# Mutating a nanobody against an Aquimarina DUF3887 protein

The target, a DUF3887 domain-containing protein from Aquimarina: MKHTLILLFSTVLSMTITAQEADAYKKVTTSFTEHFNQQDAAAIFELYTPETQNDITKEGVAAFVKGCYSQFGKLTQTEFQNTSGKVHTYTATFEKASLSMELLLDDQDKIISIQFDQL

The starting nanobody: QVQLVESGGGLVQAGGSLRLSCAASGFTLSIFAMGWYRQAPGKEREFVAAINLYSGSTYYADSVKGRFTISRDNAKNTVYLQMNSLKPEDTAVYYCAVGRGLSITREENYRYWGQGTQVTVSS

The site has a helical side, with Asp55 and the hydrophobic Val61, Phe64 and Phe72, and a strand side, with Phe116 and the acidic Glu102 and Asp117. The nanobody initially meets it mostly through CDR1 and CDR3. Numbering is sequential along each chain, not an antibody scheme. All structures and outcomes here are computed predictions, not measurements.

## Phe27Leu + Phe32Tyr + Arg100Gly

Phe27Leu + Phe32Tyr + Arg100Gly is a far better predicted binder than the start and becomes the current lead. In CDR1, position 32 trades packing against target Phe116 for hydrogen bonds to Asp117 and Gln118, while position 27 stays peripheral. In CDR3, Gly100 gives up arginine's salt bridges to target Glu102 and Asp117 but keeps the backbone hydrogen bond to Phe116. Those bridges seem dispensable, though no single mutation can take the credit.

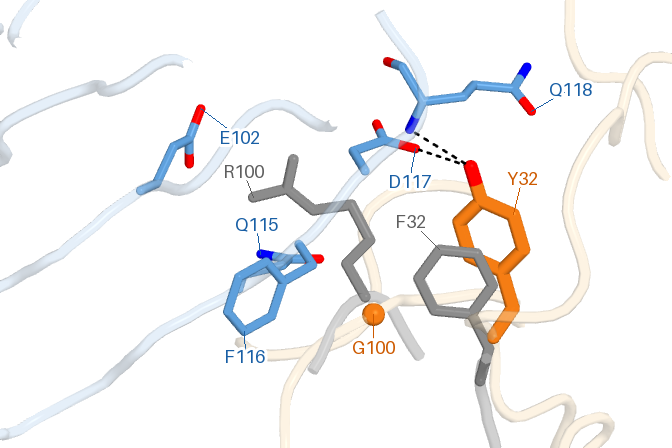
Arg100Gly and Phe32Tyr near target Glu102 and Gln115 to Gln118, with old side chains gray, new ones orange and target residues blue. The close-ups each come from a single predicted structure, whose polar contacts are dashed; the discussion ignores those that don't recur across predictions.

## Gly100Lys + Arg106Thr + Arg111Lys

Gly100Lys + Arg106Thr + Arg111Lys is predicted to be strongly deleterious, and the mutant cannot be placed reliably. In the current lead's CDR3, Arg106 engages target Thr52 and Asp55, and Arg111 pairs with target Glu102. Lysine keeps the charge at 111, but perhaps not the hydrogen-bonding geometry.

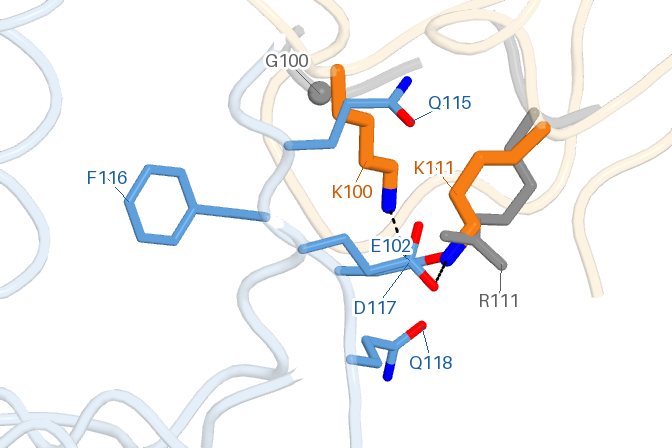
Gly100Lys and Arg111Lys near target Glu102, Phe116 and Asp117.

## Ala33Leu + Thr105Ser

Ala33Leu + Thr105Ser gives a better predicted binder, and both mutations are kept. Thr105 only grazes target Asp55, whereas Ser105 hydrogen-bonds to it through side chain and backbone, and binder Ser103 and Ile104 gain bonds to it too. Losing the methyl may let the loop settle around the aspartate. Leu33 makes no persistent contact, but could act indirectly.

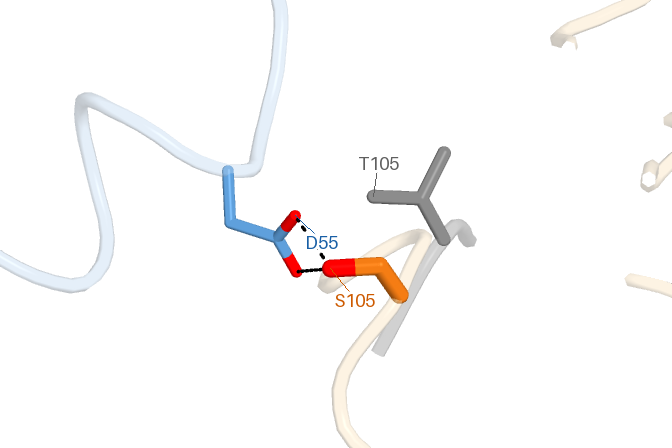
Thr105Ser beside target Asp55.

## Leu29Trp + Leu102Trp + Arg106His

With Leu29Trp + Leu102Trp + Arg106His, the nanobody is a much poorer predicted binder. Trp102 reaches further, to target Phe32, Ile44, Tyr48 and Ile114, and Trp29 still meets target Phe72. However, His106 loses arginine's bonds to target Glu51 and Thr52, and binder Ile104 loses its backbone pairing with target Asp55. The added bulk may come at the expense of CDR3's polar contacts.

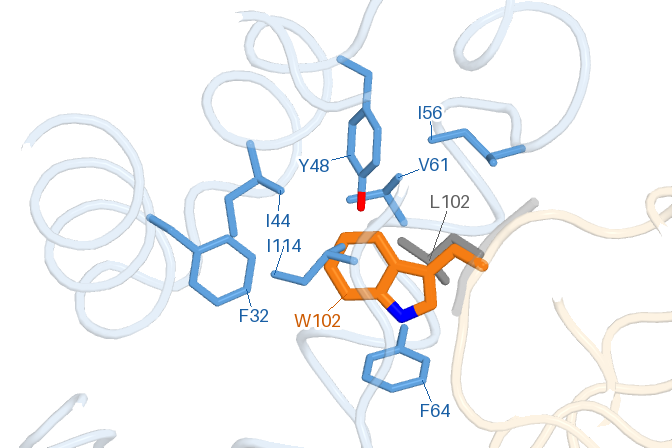
Leu102Trp among target Phe32, Ile44, Tyr48, Val61, Phe64 and Ile114.

## Leu29Val + Tyr32Thr + Ser103Tyr

Leu29Val + Tyr32Thr + Ser103Tyr is predicted to be highly deleterious, leaving no trustworthy binding mode. The shorter CDR1 side chains may fall short of target Phe72, Asp117 and Gln118, and tyrosine may not fit where Ser103 bonds to target Asp55.

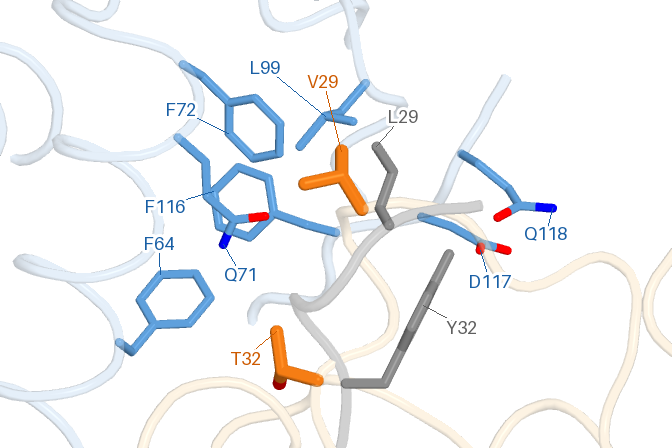
Tyr32Thr and Leu29Val laid onto the current lead's pose, near target Phe72, Asp117 and Gln118.

## Tyr32Leu + Tyr59Phe

The pair Tyr32Leu + Tyr59Phe yields a far poorer predicted binder. Leu32 loses the hydrogen bonds to target Asp117 and Gln118 and finds no lasting substitute, while CDR2 position 59 remains marginal. The pose shifts, and CDR3 loses bonds to target Thr52 and Asp55, suggesting that the disturbance spreads across the interface.

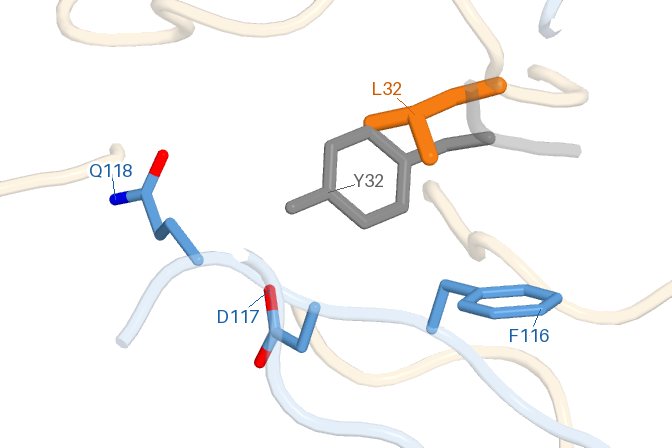
Tyr32Leu beside target Phe116, Asp117 and Gln118.

## Leu29Val + Tyr110Glu + Arg111Ile

Leu29Val + Tyr110Glu + Arg111Ile is a much poorer predicted binder, with no dependable placement. Isoleucine cannot reproduce Arg111's salt bridges to target Glu102 and Asp117, and Glu110 adds negative charge near that acidic patch. Electrostatics is a plausible cause, though trimming Leu29 may contribute.

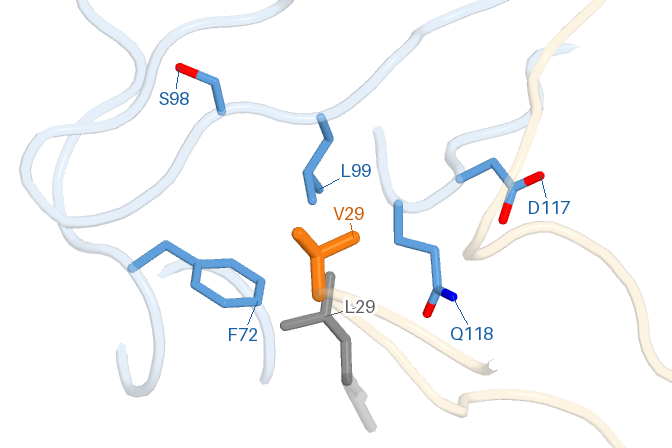
Leu29Val laid onto the current lead's pose, near target Phe72, Leu99 and Gln118.

## Ser103Gly + Ser105Ala

Ser103Gly + Ser105Ala is predicted to be deleterious. Both hydroxyls that bond to target Asp55 disappear, as do binder Ile104's backbone bonds to it. This suggests that small hydrogen-bond donors help hold the loop against the aspartate.

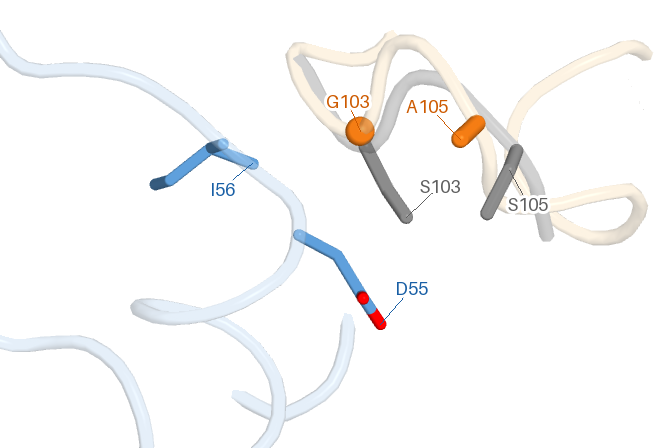
Ser103Gly and Ser105Ala beside target Asp55 and Ile56.

## Ser30Asn + Leu102Gly + Ile104Tyr

Ser30Asn + Leu102Gly + Ile104Tyr makes a far poorer predicted binder that docks differently. Gly102 lacks the side chain that rests on target Val61 and Phe64, and Tyr104 lies against target Asp55 without the earlier backbone bonds. Asn30's new contacts with target Phe64 and Phe116 apparently do not compensate.

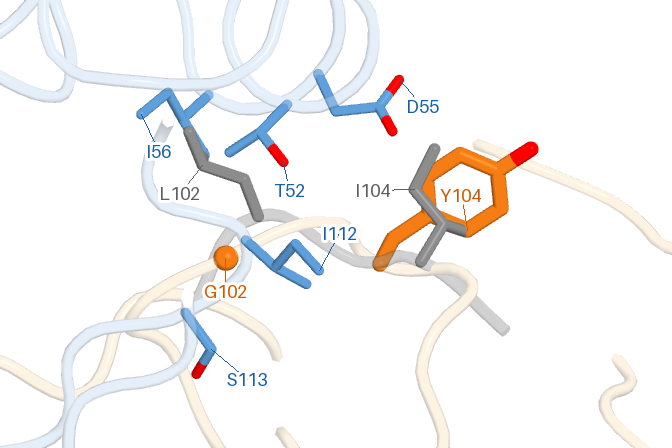
Leu102Gly and Ile104Tyr near target Thr52, Asp55 and Ile56, with the old binder laid onto the new pose.

## Tyr54Ala + Ile104Leu + Arg111Asn

Together, Tyr54Ala + Ile104Leu + Arg111Asn are predicted to be strongly deleterious, and no convincing complex emerges. Ala54 removes the CDR2 ring lying over target Gly67, and Asn111 removes the charge facing target Glu102 and Asp117. Either could matter more than the conservative change at 104, which bonds through its backbone.

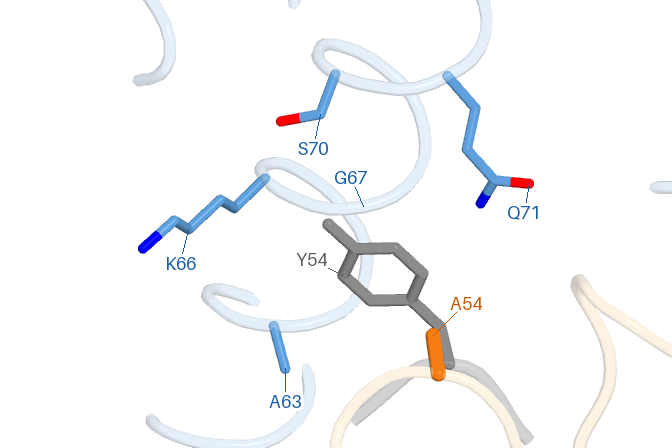
Tyr54Ala laid onto the current lead's pose, near target Ala63, Gly67 and Gln71.

## Ile31Val + Gly100Arg

Ile31Val + Gly100Arg is a poorer predicted binder. Arg100 recovers its salt bridges to target Glu102 and Asp117, but position 31 exchanges target Phe72 and Phe116 for Phe64 and Gly67. Binder Tyr32 and Ser103 also lose hydrogen bonds, so the restored bridges may not repay the rearrangement.

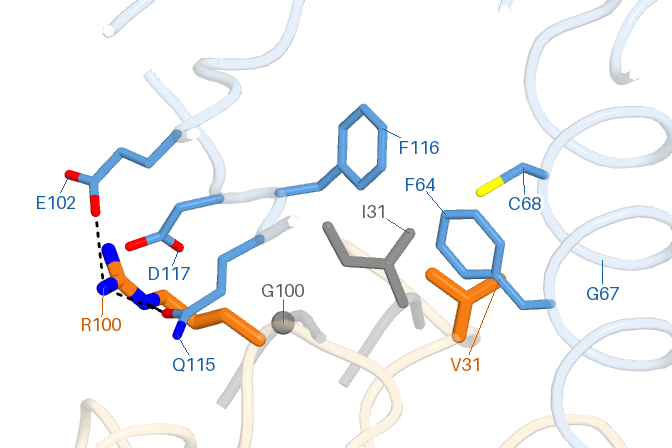
Ile31Val and Gly100Arg with target Phe64, Cys68, Glu102 and Asp117.

## Gly100Phe + Leu102Arg + Arg111Phe

For Gly100Phe + Leu102Arg + Arg111Phe, the predicted effect is severely deleterious, and the docking is uncertain. The chemistry looks mismatched: a charge replaces the leucine on target Val61 and Phe64, while two nonpolar rings arrive near the target's acidic patch.

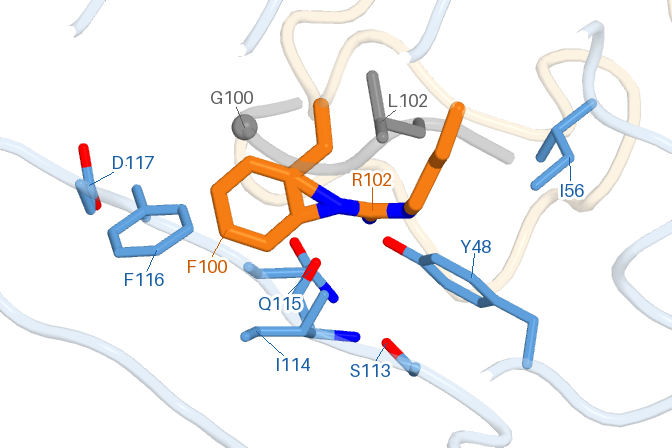
Leu102Arg and Gly100Phe laid onto the current lead's pose, near target Tyr48, Ile56, Phe116 and Asp117.

## Ser30Ile + Tyr32Ile + Glu108Ser

Ser30Ile + Tyr32Ile + Glu108Ser is predicted to be beneficial, and this mutant becomes the current lead. Where Ser30 only brushes target Gln71, Ile30 nestles against target Leu99, Phe116 and Asp117. Ile32 exchanges tyrosine's hydrogen bonds for contact with target Phe64, and position 108 keeps its backbone bond to target Gln115. CDR1 seems to find a more hydrophobic fit. Support from Ile30 might explain why losing Tyr32 is tolerated here but not in the threonine or leucine mutants.

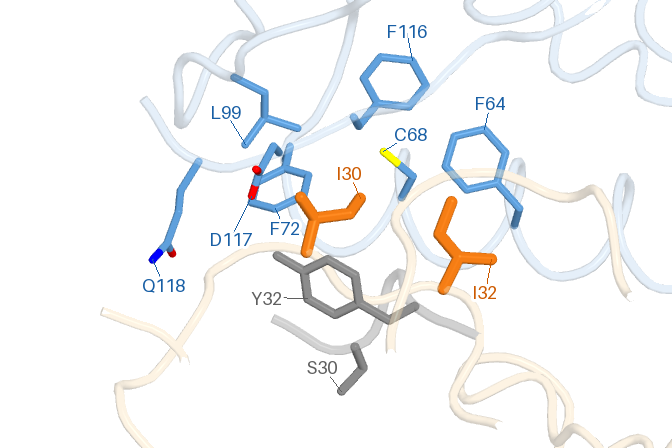
Ser30Ile and Tyr32Ile near target Phe64, Leu99 and Phe116, with the old binder laid onto the new pose.

## Ser105Gly + Asn109Asp + Arg111Val

Ser105Gly + Asn109Asp + Arg111Val produces a much poorer predicted binder without a well-defined pose. It removes a hydroxyl that bonds to target Asp55 and the arginine that pairs with target Glu102 and Asp117. Binder Asp109 may add repulsion.

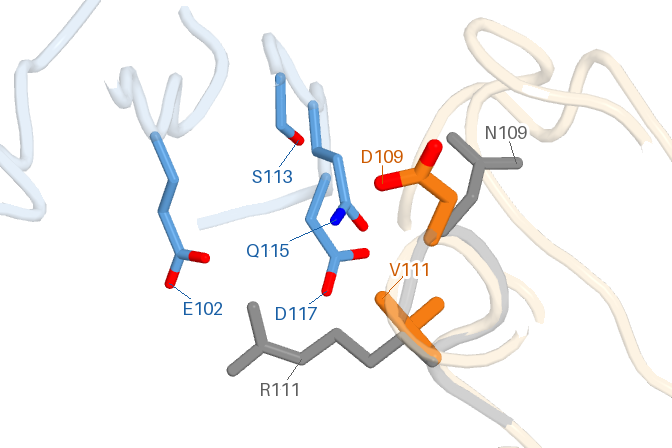
Arg111Val and Asn109Asp laid onto the current lead's pose, near target Glu102, Gln115 and Asp117.

## Tyr54Trp + Tyr59Ser + Tyr112Val

Tyr54Trp + Tyr59Ser + Tyr112Val is predicted to be strongly deleterious. Trp54 still covers target Phe64 and Gly67 but loses the hydrogen bond to Gln71. Ser59 and Val112 let go of target Thr57 and Asp117, respectively. Each tyrosine supplies both packing and a hydrogen bond, a combination that probably suits these spots.

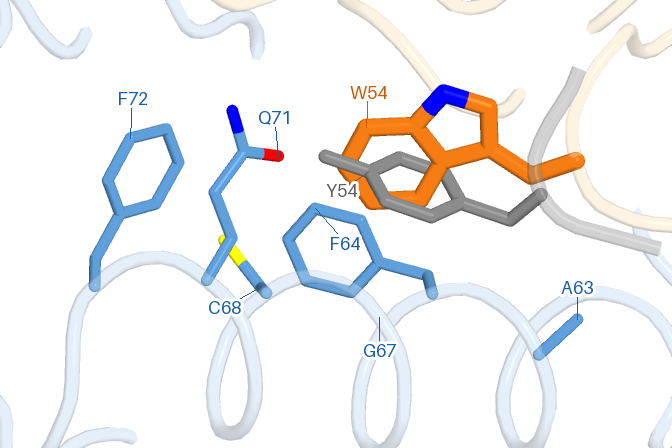
Tyr54Trp against target Phe64, Gly67, Cys68 and Gln71.

## The resulting design

The best design is the lead reached with Ser30Ile + Tyr32Ile + Glu108Ser, a far better predicted binder than the start. Relative to the start, it carries Phe27Leu + Ser30Ile + Phe32Ile + Ala33Leu + Arg100Gly + Thr105Ser + Glu108Ser.

Its sequence: QVQLVESGGGLVQAGGSLRLSCAASGLTLIIILMGWYRQAPGKEREFVAAINLYSGSTYYADSVKGRFTISRDNAKNTVYLQMNSLKPEDTAVYYCAVGGGLSISRESNYRYWGQGTQVTVSS

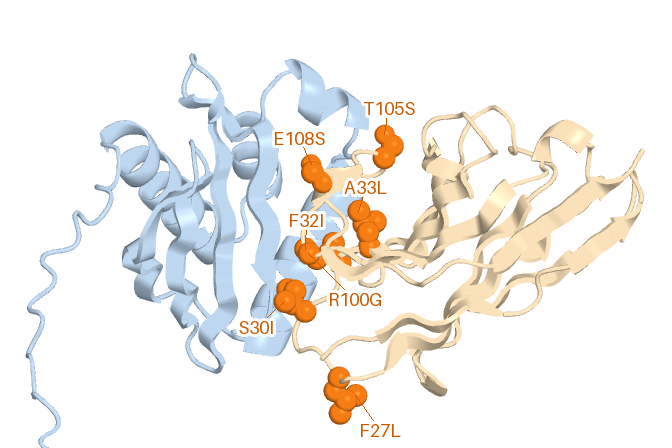
The final complex, with the target pale blue, the binder pale orange and side chains that differ from the start as orange spheres.

## What this target wants

Every mutant combines several changes, so preferences at single positions are inferences. The most consistent is binder Arg111, opposite target Glu102 and Asp117: every mutant replacing it, even with lysine, lacks a reliable pose. Elsewhere in CDR3, the predictions favor glycine at 100, backbone-paired with target Phe116, and a medium-sized leucine at 102, on target Val61 and Phe64. Around target Asp55, they favor hydrogen bonds from binder Ser105 and the backbones of Ile104 and Arg106.

In CDR1, they favor aliphatic side chains at 29, 30 and 32, covering target Phe64, Phe72, Leu99 and Phe116. Binder tyrosines 54, 59 and 112 add both packing and hydrogen bonds.

The predictions disfavor bulky residues at binder position 100, tryptophan, glycine or arginine at 102, acids at 109 or 110, and stripping the hydroxyls that face target Asp55. Extra contacts in one place tend not to improve predicted binding when others are lost around that aspartate.